# Substitutions in a minibinder against an endoglucanase CBM3 domain

The target was the CBM3 domain of an endoglucanase from Bacillus subtilis.

Target sequence: QENGISVQYRAGDGSMNSNQIRPQLQIKNNGNTTVDLKDVTARYWYKAKNKGQNFDCDYAQIGCGNVTHKFVTLHKPKQGADTYLELGFKNGTLAPGASTGNIQLRLHNDDWSNYAQSGDYSFFKSNTFKTTKKITLYDQGKLIWGTEPN

Starting binder sequence: DKETIENIKKALKTLKEYLGKEAEDAIKVFNKILDILEHGPDKKELKKYLKEGQKYLAILKKGDHSPEVKNSIEFLEYVAKKNIKKLEEEEN

Modelled complex:
Amino acid sequence: QENGISVQYRAGDGSMNSNQIRPQLQIKNNGNTTVDLKDVTARYWYKAKNKGQNFDCDYAQIGCGNVTHKFVTLHKPKQGADTYLELGFKNGTLAPGASTGNIQLRLHNDDWSNYAQSGDYSFFKSNTFKTTKKITLYDQGKLIWGTEPN
Amino acid sequence: DKETIENIKKALKTLKEYLGKEAEDAIKVFNKILDILEHGPDKKELKKYLKEGQKYLAILKKGDHSPEVKNSIEFLEYVAKKNIKKLEEEEN
Repeated sequence: QENGISVQYRAGDGSMNSNQIRPQLQIKNNGNTTVDLKDVTARYWYKAKNKGQNFDCDYAQIGCGNVTHKFVTLHKPKQGADTYLELGFKNGTLAPGASTGNIQLRLHNDDWSNYAQSGDYSFFKSNTFKTTKKITLYDQGKLIWGTEPN
Repeated sequence: DKETIENIKKALKTLKEYLGKEAEDAIKVFNKILDILEHGPDKKELKKYLKEGQKYLAILKKGDHSPEVKNSIEFLEYVAKKNIKKLEEEEN
């Protein structure tokens, strides 16, 4: 059991090849202190193959207006990733034991070409939420959960 | 192009599942577009159906829709716009 924040993930679209990526996330505070969400970021690591990326928040229990995003292209590709989606939050807190609830996201390339999801670092096919260390969490930019790809 | 055809079919399946009869005209037109794309282009007929498809998509877009339907409409709009642009460039 982790003492800090952790992330649970499921694939809204589990297809190995799809013109969209639909990560669904929950961030949970397993620790003893209140976490300020404005300090928290999450990175979903995948392959964009140098294409422009589009983001939609389909649903968020904390409000889609509270969710921020940016795409960061890696200088050097890593195992299963040339890009990460960085999620952030404008406000809110997680008391000990609390969760953000469900956050449902949707990505597509500018040209709507397919992604090859099966090789993406953060992706795994699951229709139930599972804790994963392949989606990384940061507190004020400092890695506090998970393992970045090599 | 095979991926685009597969994705059009997926989008039409989504529209049928969520909207049923409401999407019938859009589905009929895009099935004609698929037939032309799969069996070789008739550029004048293709352009006609793409423009007709844009009209039906615009009507559907006015409704309040789930993310799945919105995504499908946006994709089909992209397909129509891109193919019309390509056909018009070939005319000039």

All structures and binding outcomes described here were computed rather than measured.

## 1. Positions 67 and 75

Changing P to K at position 67 and F to T at position 75, both in binder helix 4, was predicted to compromise affinity severely. In the starting design, P67 rested against target D58 and F75 against target W112. The variant could not be placed reliably on the target. Losing an aromatic partner for W112 may have contributed, but neither substitution was tested alone.

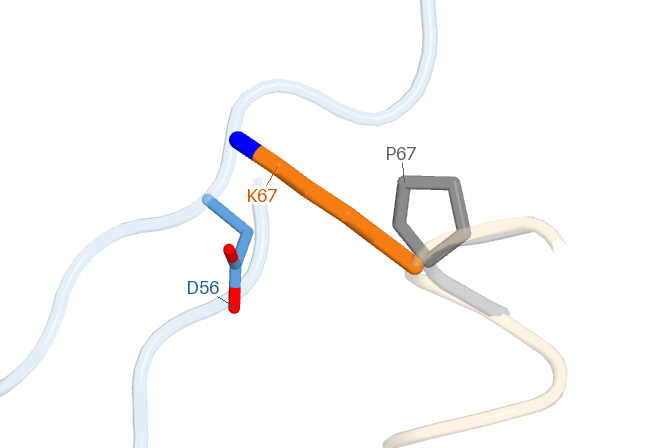
P to K at position 67 near target D56, with the old binder laid onto the new pose, the old side chain gray, the new one orange and the target blue. Throughout, dashed lines are the polar contacts of just the one model drawn; some don't hold up in repeat predictions, and the text doesn't count them.

## 2. Positions 68 and 75

Introducing E to P at position 68 and F to Q at position 75 lowered predicted binding. Binder E68 had formed salt bridges with target R22 and R106, whereas proline merely lay against target D58 and R106. Binder Q75 still met target W112 and added a hydrogen bond to target N19, apparently too little to offset the lost charge and aromatic ring.

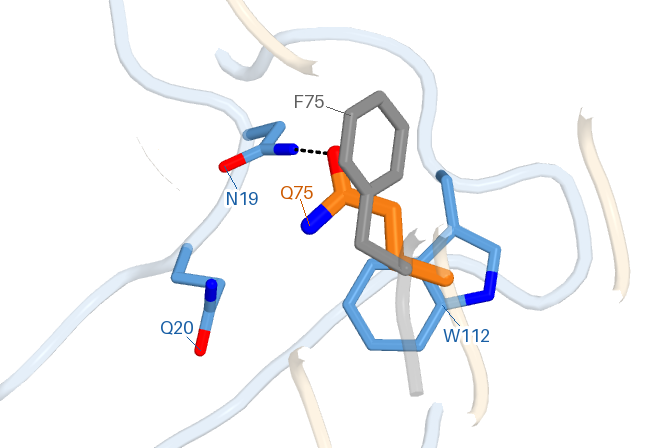
F to Q at position 75, with target N19, Q20 and W112.

## 3. Positions 3, 10 and 71

For E to H at position 3, K to S at position 10 and N to Q at position 71, the computed verdict was strongly unfavorable. In helix 1, E3 had contacted target N114 and K10 had grazed target N17, while N71 in helix 4 had sat against target R106 and W112. No dependable complex emerged, so the cause remained unresolved.

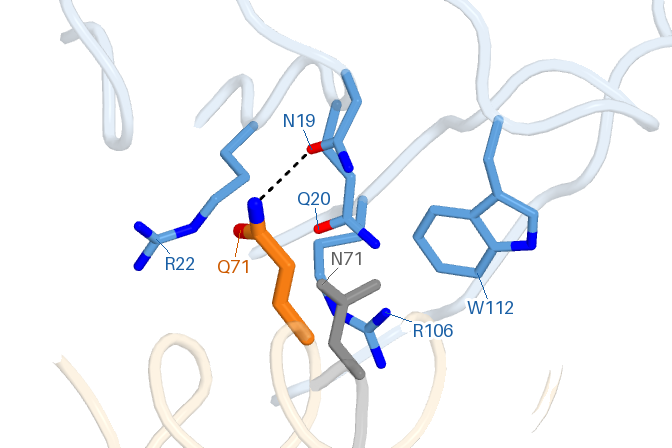
N to Q at position 71, with target N19, Q20, R22, R106 and W112.

## 4. Positions 10, 67 and 75

Changing K to Y at position 10, P to Y at position 67 and F to I at position 75 sharply reduced predicted affinity. The binder's placement became too uncertain to assign new contacts. Isoleucine kept position 75 hydrophobic but lacked the flat ring that had met target W112, one possible cost among the three substitutions.

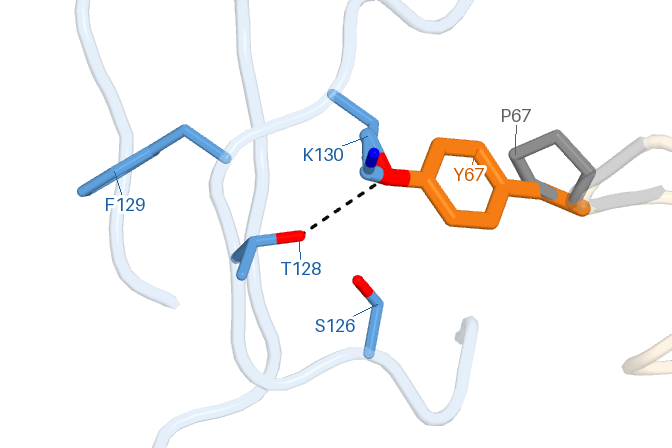
P to Y at position 67, with the old binder laid onto the new pose and target S126, T128, F129 and K130 drawn.

## 5. Positions 71 and 78

Introducing N to W at position 71 and Y to M at position 78 greatly lowered predicted binding. Both original residues had touched target W112, and Y78 had also reached target D111. Adding bulk at one site while removing a ring at the other may have spoiled this fit, although the modelled pose was too doubtful to show it.

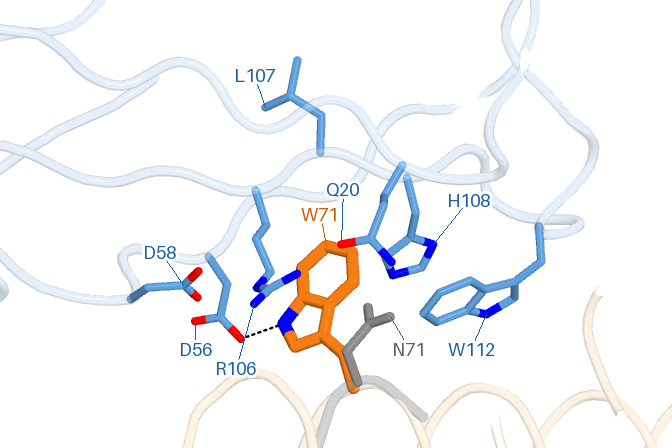
N to W at position 71, with target residues including Q20, R106, H108 and W112.

## 6. Positions 3, 67 and 78

For E to T at position 3, P to D at position 67 and Y to W at position 78, the predicted effect was unfavorable. Binder T3 only brushed target N114, while W78 kept the tyrosine's partners. Binder D67 gained a salt bridge to target R22 and a hydrogen bond to target Q104, but placed its negative charge beside target D58. That repulsion, with the loss of the bridge from binder E68 to target R106, may have outweighed the gains.

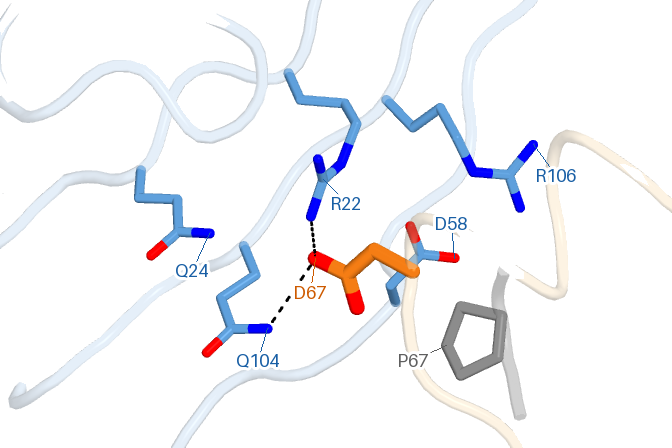
P to D at position 67, with target R22, Q24, D58, Q104 and R106.

## 7. Positions 6 and 45

Changing E to D at position 6 and E to K at position 45 greatly boosted predicted affinity. Neither site, in helices 1 and 3 respectively, made lasting contact with the target before or after. Elsewhere, binder E3 gained a hydrogen bond to the backbone of target N114, P67 met target R22, and K70 formed a salt bridge with target D58. Binder N7 lost its packing against target N19, and E68 its bridge to target R106.

The benefit was presumably indirect, perhaps arising from a shift in how the helices sat or from the binder's more positive charge. Both substitutions were carried forward in what became the best design so far.

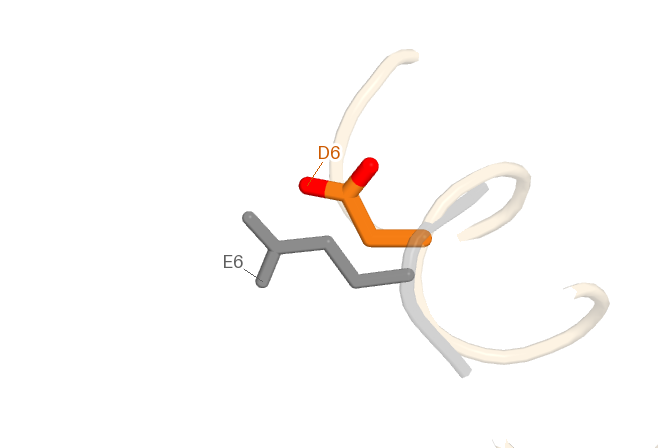
E to D at position 6, with no target residue close enough to draw.

## 8. Positions 4, 36 and 46

Introducing T to V at position 4, I to A at position 36 and L to F at position 46 slightly raised predicted binding. These sites in helices 1, 2 and 3 had no persistent target partners, and the bridge from binder K70 to target D58 disappeared. The contacts therefore did not explain the gain. All three substitutions were kept.

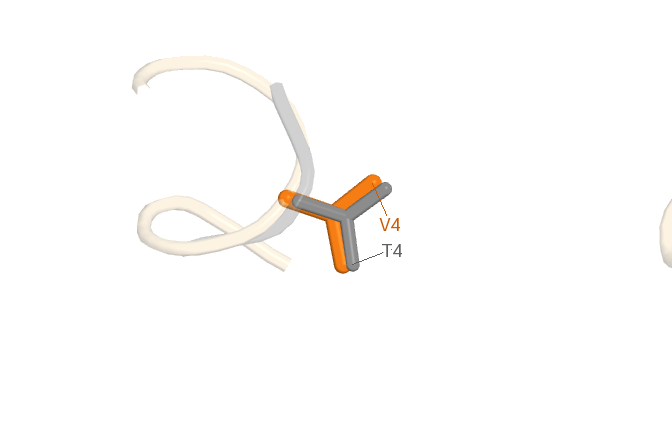
T to V at position 4, with no target residue within drawing range.

## 9. Position 18

For Y to E at position 18, the computed verdict was slightly favorable. Neither the aromatic nor the acidic side chain engaged the target steadily from this helix 1 site, but binder K70 regained its bridge to target D58, suggesting an indirect effect. This variant became the best design so far.

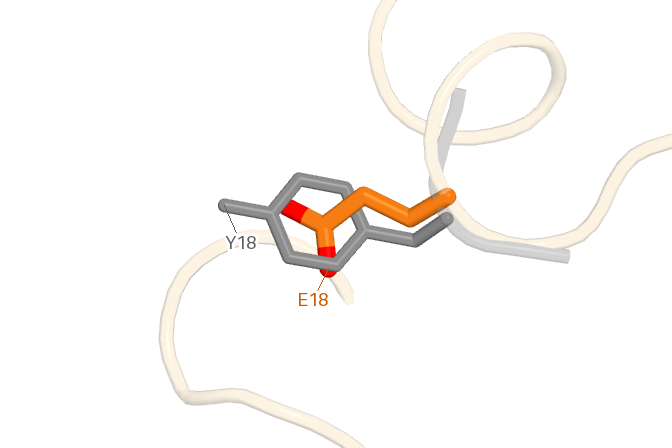
Y to E at position 18, with no target residue near enough to show.

## 10. Positions 68 and 71

Changing E to D at position 68 and N to L at position 71 severely compromised predicted affinity. The shorter D68 still paired with target R22. Leucine preserved the packing against target Q20, R106 and W112, but could not reproduce the hydrogen bonds from binder N71 to target N19 and Q20. Their loss was a plausible cause, although binder P67 and K70 also lost contacts.

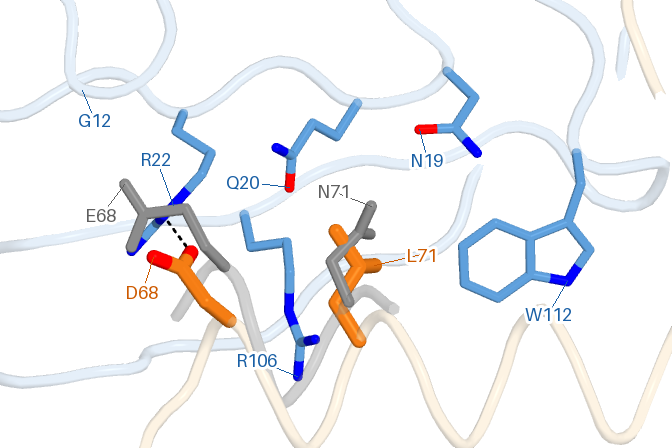
N to L at position 71 and E to D at position 68, with target residues including N19, Q20, R22 and W112.

## 11. Positions 6, 21 and 41

Introducing D to E at position 6, K to S at position 21 and P to A at position 41 left predicted binding essentially intact. None of these sites, in helix 1, helix 2 and a loop, held a stable target contact. Binder K70 lost its bridge to target D58, suggesting that this pair was dispensable. The substitutions were not adopted.

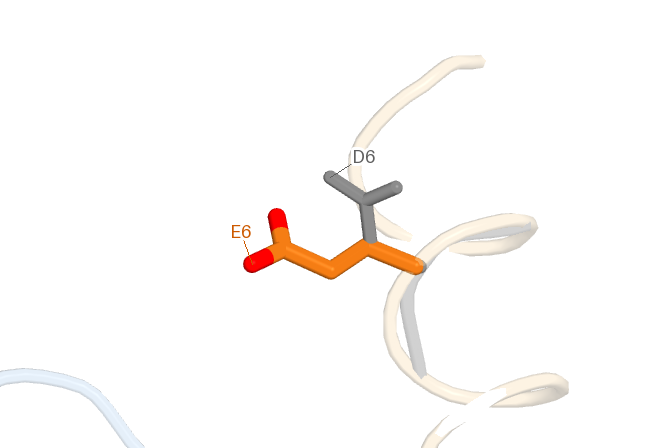
D to E at position 6, with no target residue close enough to draw.

## 12. Positions 4 and 6

For V to L at position 4 and D to E at position 6, the predicted effect was unfavorable. Neither site bore steadily on the target, yet the contacts gained in variant 7 vanished and those lost there returned. Because E6 had been tolerated in variant 11, the larger leucine, alone or together with E6, may have shifted helix 1.

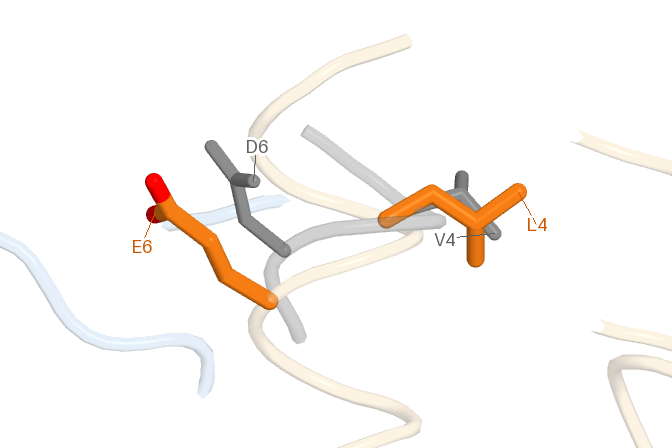
V to L at position 4 and D to E at position 6, with no target residue within drawing range.

## 13. Positions 7 and 71

Changing N to S at position 7 and N to W at position 71 sharply weakened predicted affinity. The shorter S7 lost the hydrogen bond to target N114. Binder W71 kept a hydrogen bond to target Q20 and reached target L107 and H108, but lost the bond to target N19, while binder E68 exchanged target R22 for R106. The bulky ring may have gained its contacts by displacing its neighbors.

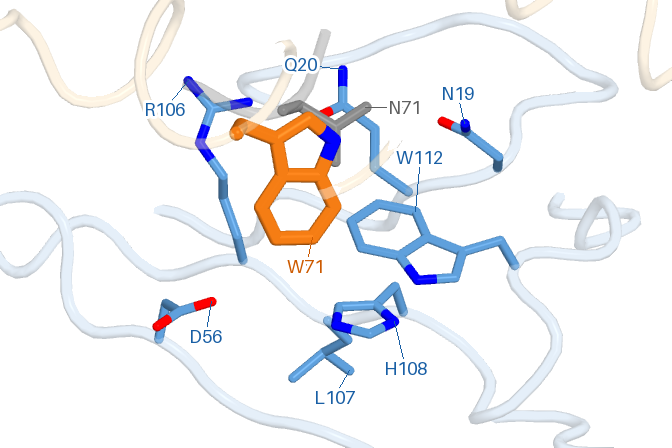
N to W at position 71, with target residues including N19, Q20, L107 and H108.

## 14. Positions 71, 74 and 75

Introducing N to W at position 71, E to L at position 74 and F to L at position 75 greatly lowered predicted binding. Binder W71 made neither of the asparagine's hydrogen bonds. Replacing E74 removed a like charge near target D56, but also a salt bridge to target R106. Both leucines still touched target W112, suggesting that hydrophobic contact alone was insufficient.

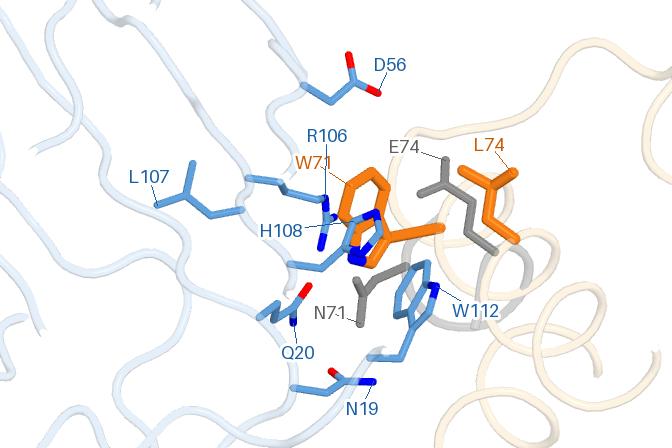
N to W at position 71 and E to L at position 74, with target residues including D56, R106 and W112.

## 15. Positions 3 and 67

For E to S at position 3 and P to R at position 67, the computed verdict was strongly unfavorable. Binder S3 lost the hydrogen bond to the backbone of target N114. Binder R67 formed a salt bridge with target D56 but left target R22, and binder N71 lost its bond to target N19. The new charge pair apparently could not compensate for these rearrangements.

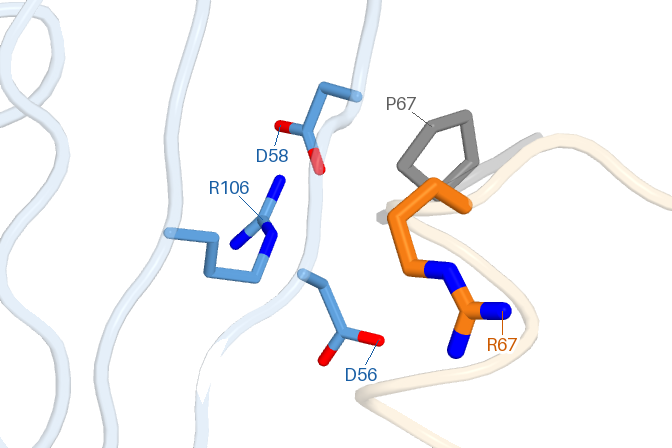
P to R at position 67, with the old binder laid onto the new pose and target D56, D58 and R106 drawn.

## 16. Positions 71, 74 and 75 revisited

Changing N to F at position 71, E to Y at position 74 and F to L at position 75 severely compromised predicted affinity. Binder F71 packed broadly but offered no hydrogen bonds to target N19 or Q20. Binder Y74 and L75 stayed against target W112, while position 74 lost its bridge to target R106. Added ring surface seemed a poor exchange for polar pairing.

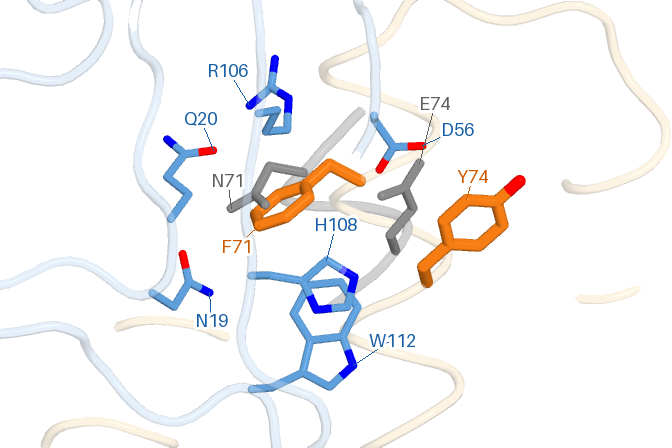
N to F at position 71 and E to Y at position 74, with target residues including N19, Q20, R106 and W112.

## 17. Position 75

Introducing F to R at position 75 greatly lowered predicted binding, and no trustworthy pose remained. This lone substitution replaced the ring lying against target W112 with a flexible, charged chain. Although arginine can stack on tryptophan, the site appeared to prefer phenylalanine, consistent with the earlier variants carrying T, Q, I or L there.

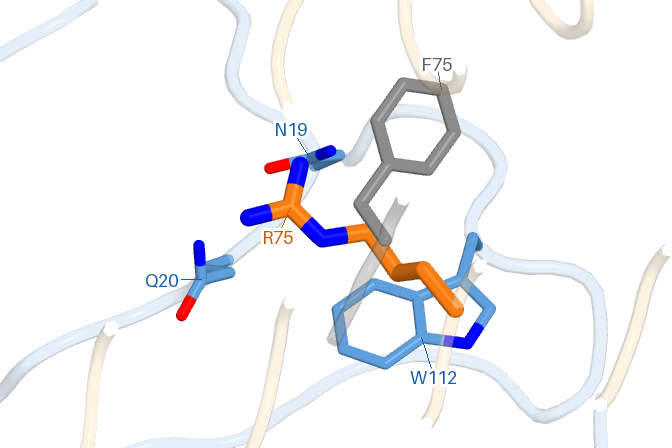
F to R at position 75, with target N19, Q20 and W112.

## 18. Positions 68 and 78

For E to I at position 68 and Y to N at position 78, the predicted effect was strongly unfavorable. The substitutions removed the charge that had paired with target R22 and the ring that had covered target D111 and W112. Either loss could have mattered, and the complex was too uncertain to distinguish them.

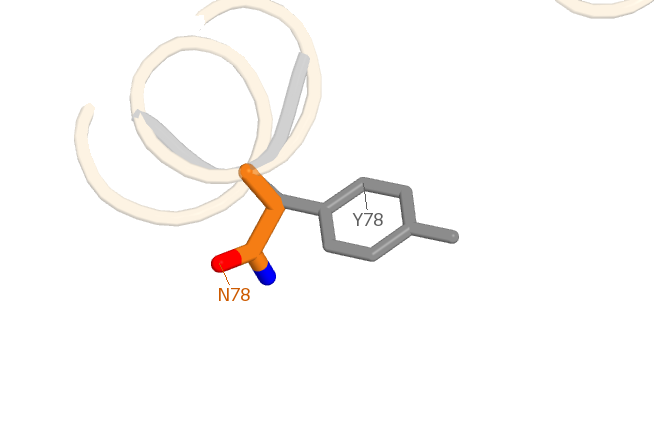
Y to N at position 78, with the old binder laid onto the new pose and no target residue near enough to show.

## The resulting design and the target's preferences

The best design overall was variant 9, which had a confidently modelled interface and was predicted to bind far better than the starting design. It carried T to V at position 4, E to D at position 6, Y to E at position 18, I to A at position 36, E to K at position 45 and L to F at position 46.

Final binder sequence: DKEVIDNIKKALKTLKEELGKEAEDAIKVFNKILDALEHGPDKKKFKKYLKEGQKYLAILKKGDHSPEVKNSIEFLEYVAKKNIKKLEEEEN

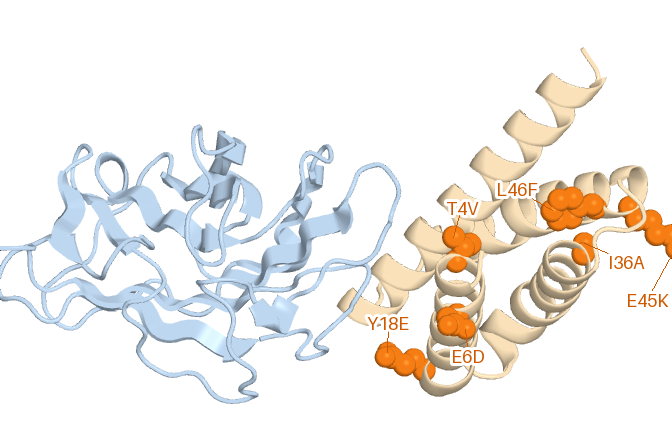
The whole final complex, with the target pale blue, the binder pale orange and side chains that differ from the start as orange spheres.

Every predicted improvement came from positions without steady target contact, whereas every variant that altered an interface residue fared worse. Most substitutions were made in combination, so the preferences of individual positions remained largely inferences.

The predictions favored an interface carried by binder helix 4 around target W112, with aromatic F75 and Y78 against that tryptophan. At position 71 they favored a small amide, asparagine, able to hydrogen bond to both target N19 and Q20. Glutamates at positions 68 and 74 paired with target R22 and R106 respectively, and a compact, uncharged proline at position 67 fitted against target R22 and D58. Binder K70 added an apparently optional bridge to target D58, while E3 and N7 in helix 1 supplied polar side chains long enough to hydrogen bond to target N114.

The predictions argued against replacing F75, placing bulky or hydrophobic residues at position 71, putting either charge at position 67, removing the acids at positions 68 and 74, or shortening the side chains at positions 3 and 7. They favored preserving this combination of aromatic packing and polar pairing while adjusting the scaffold around it.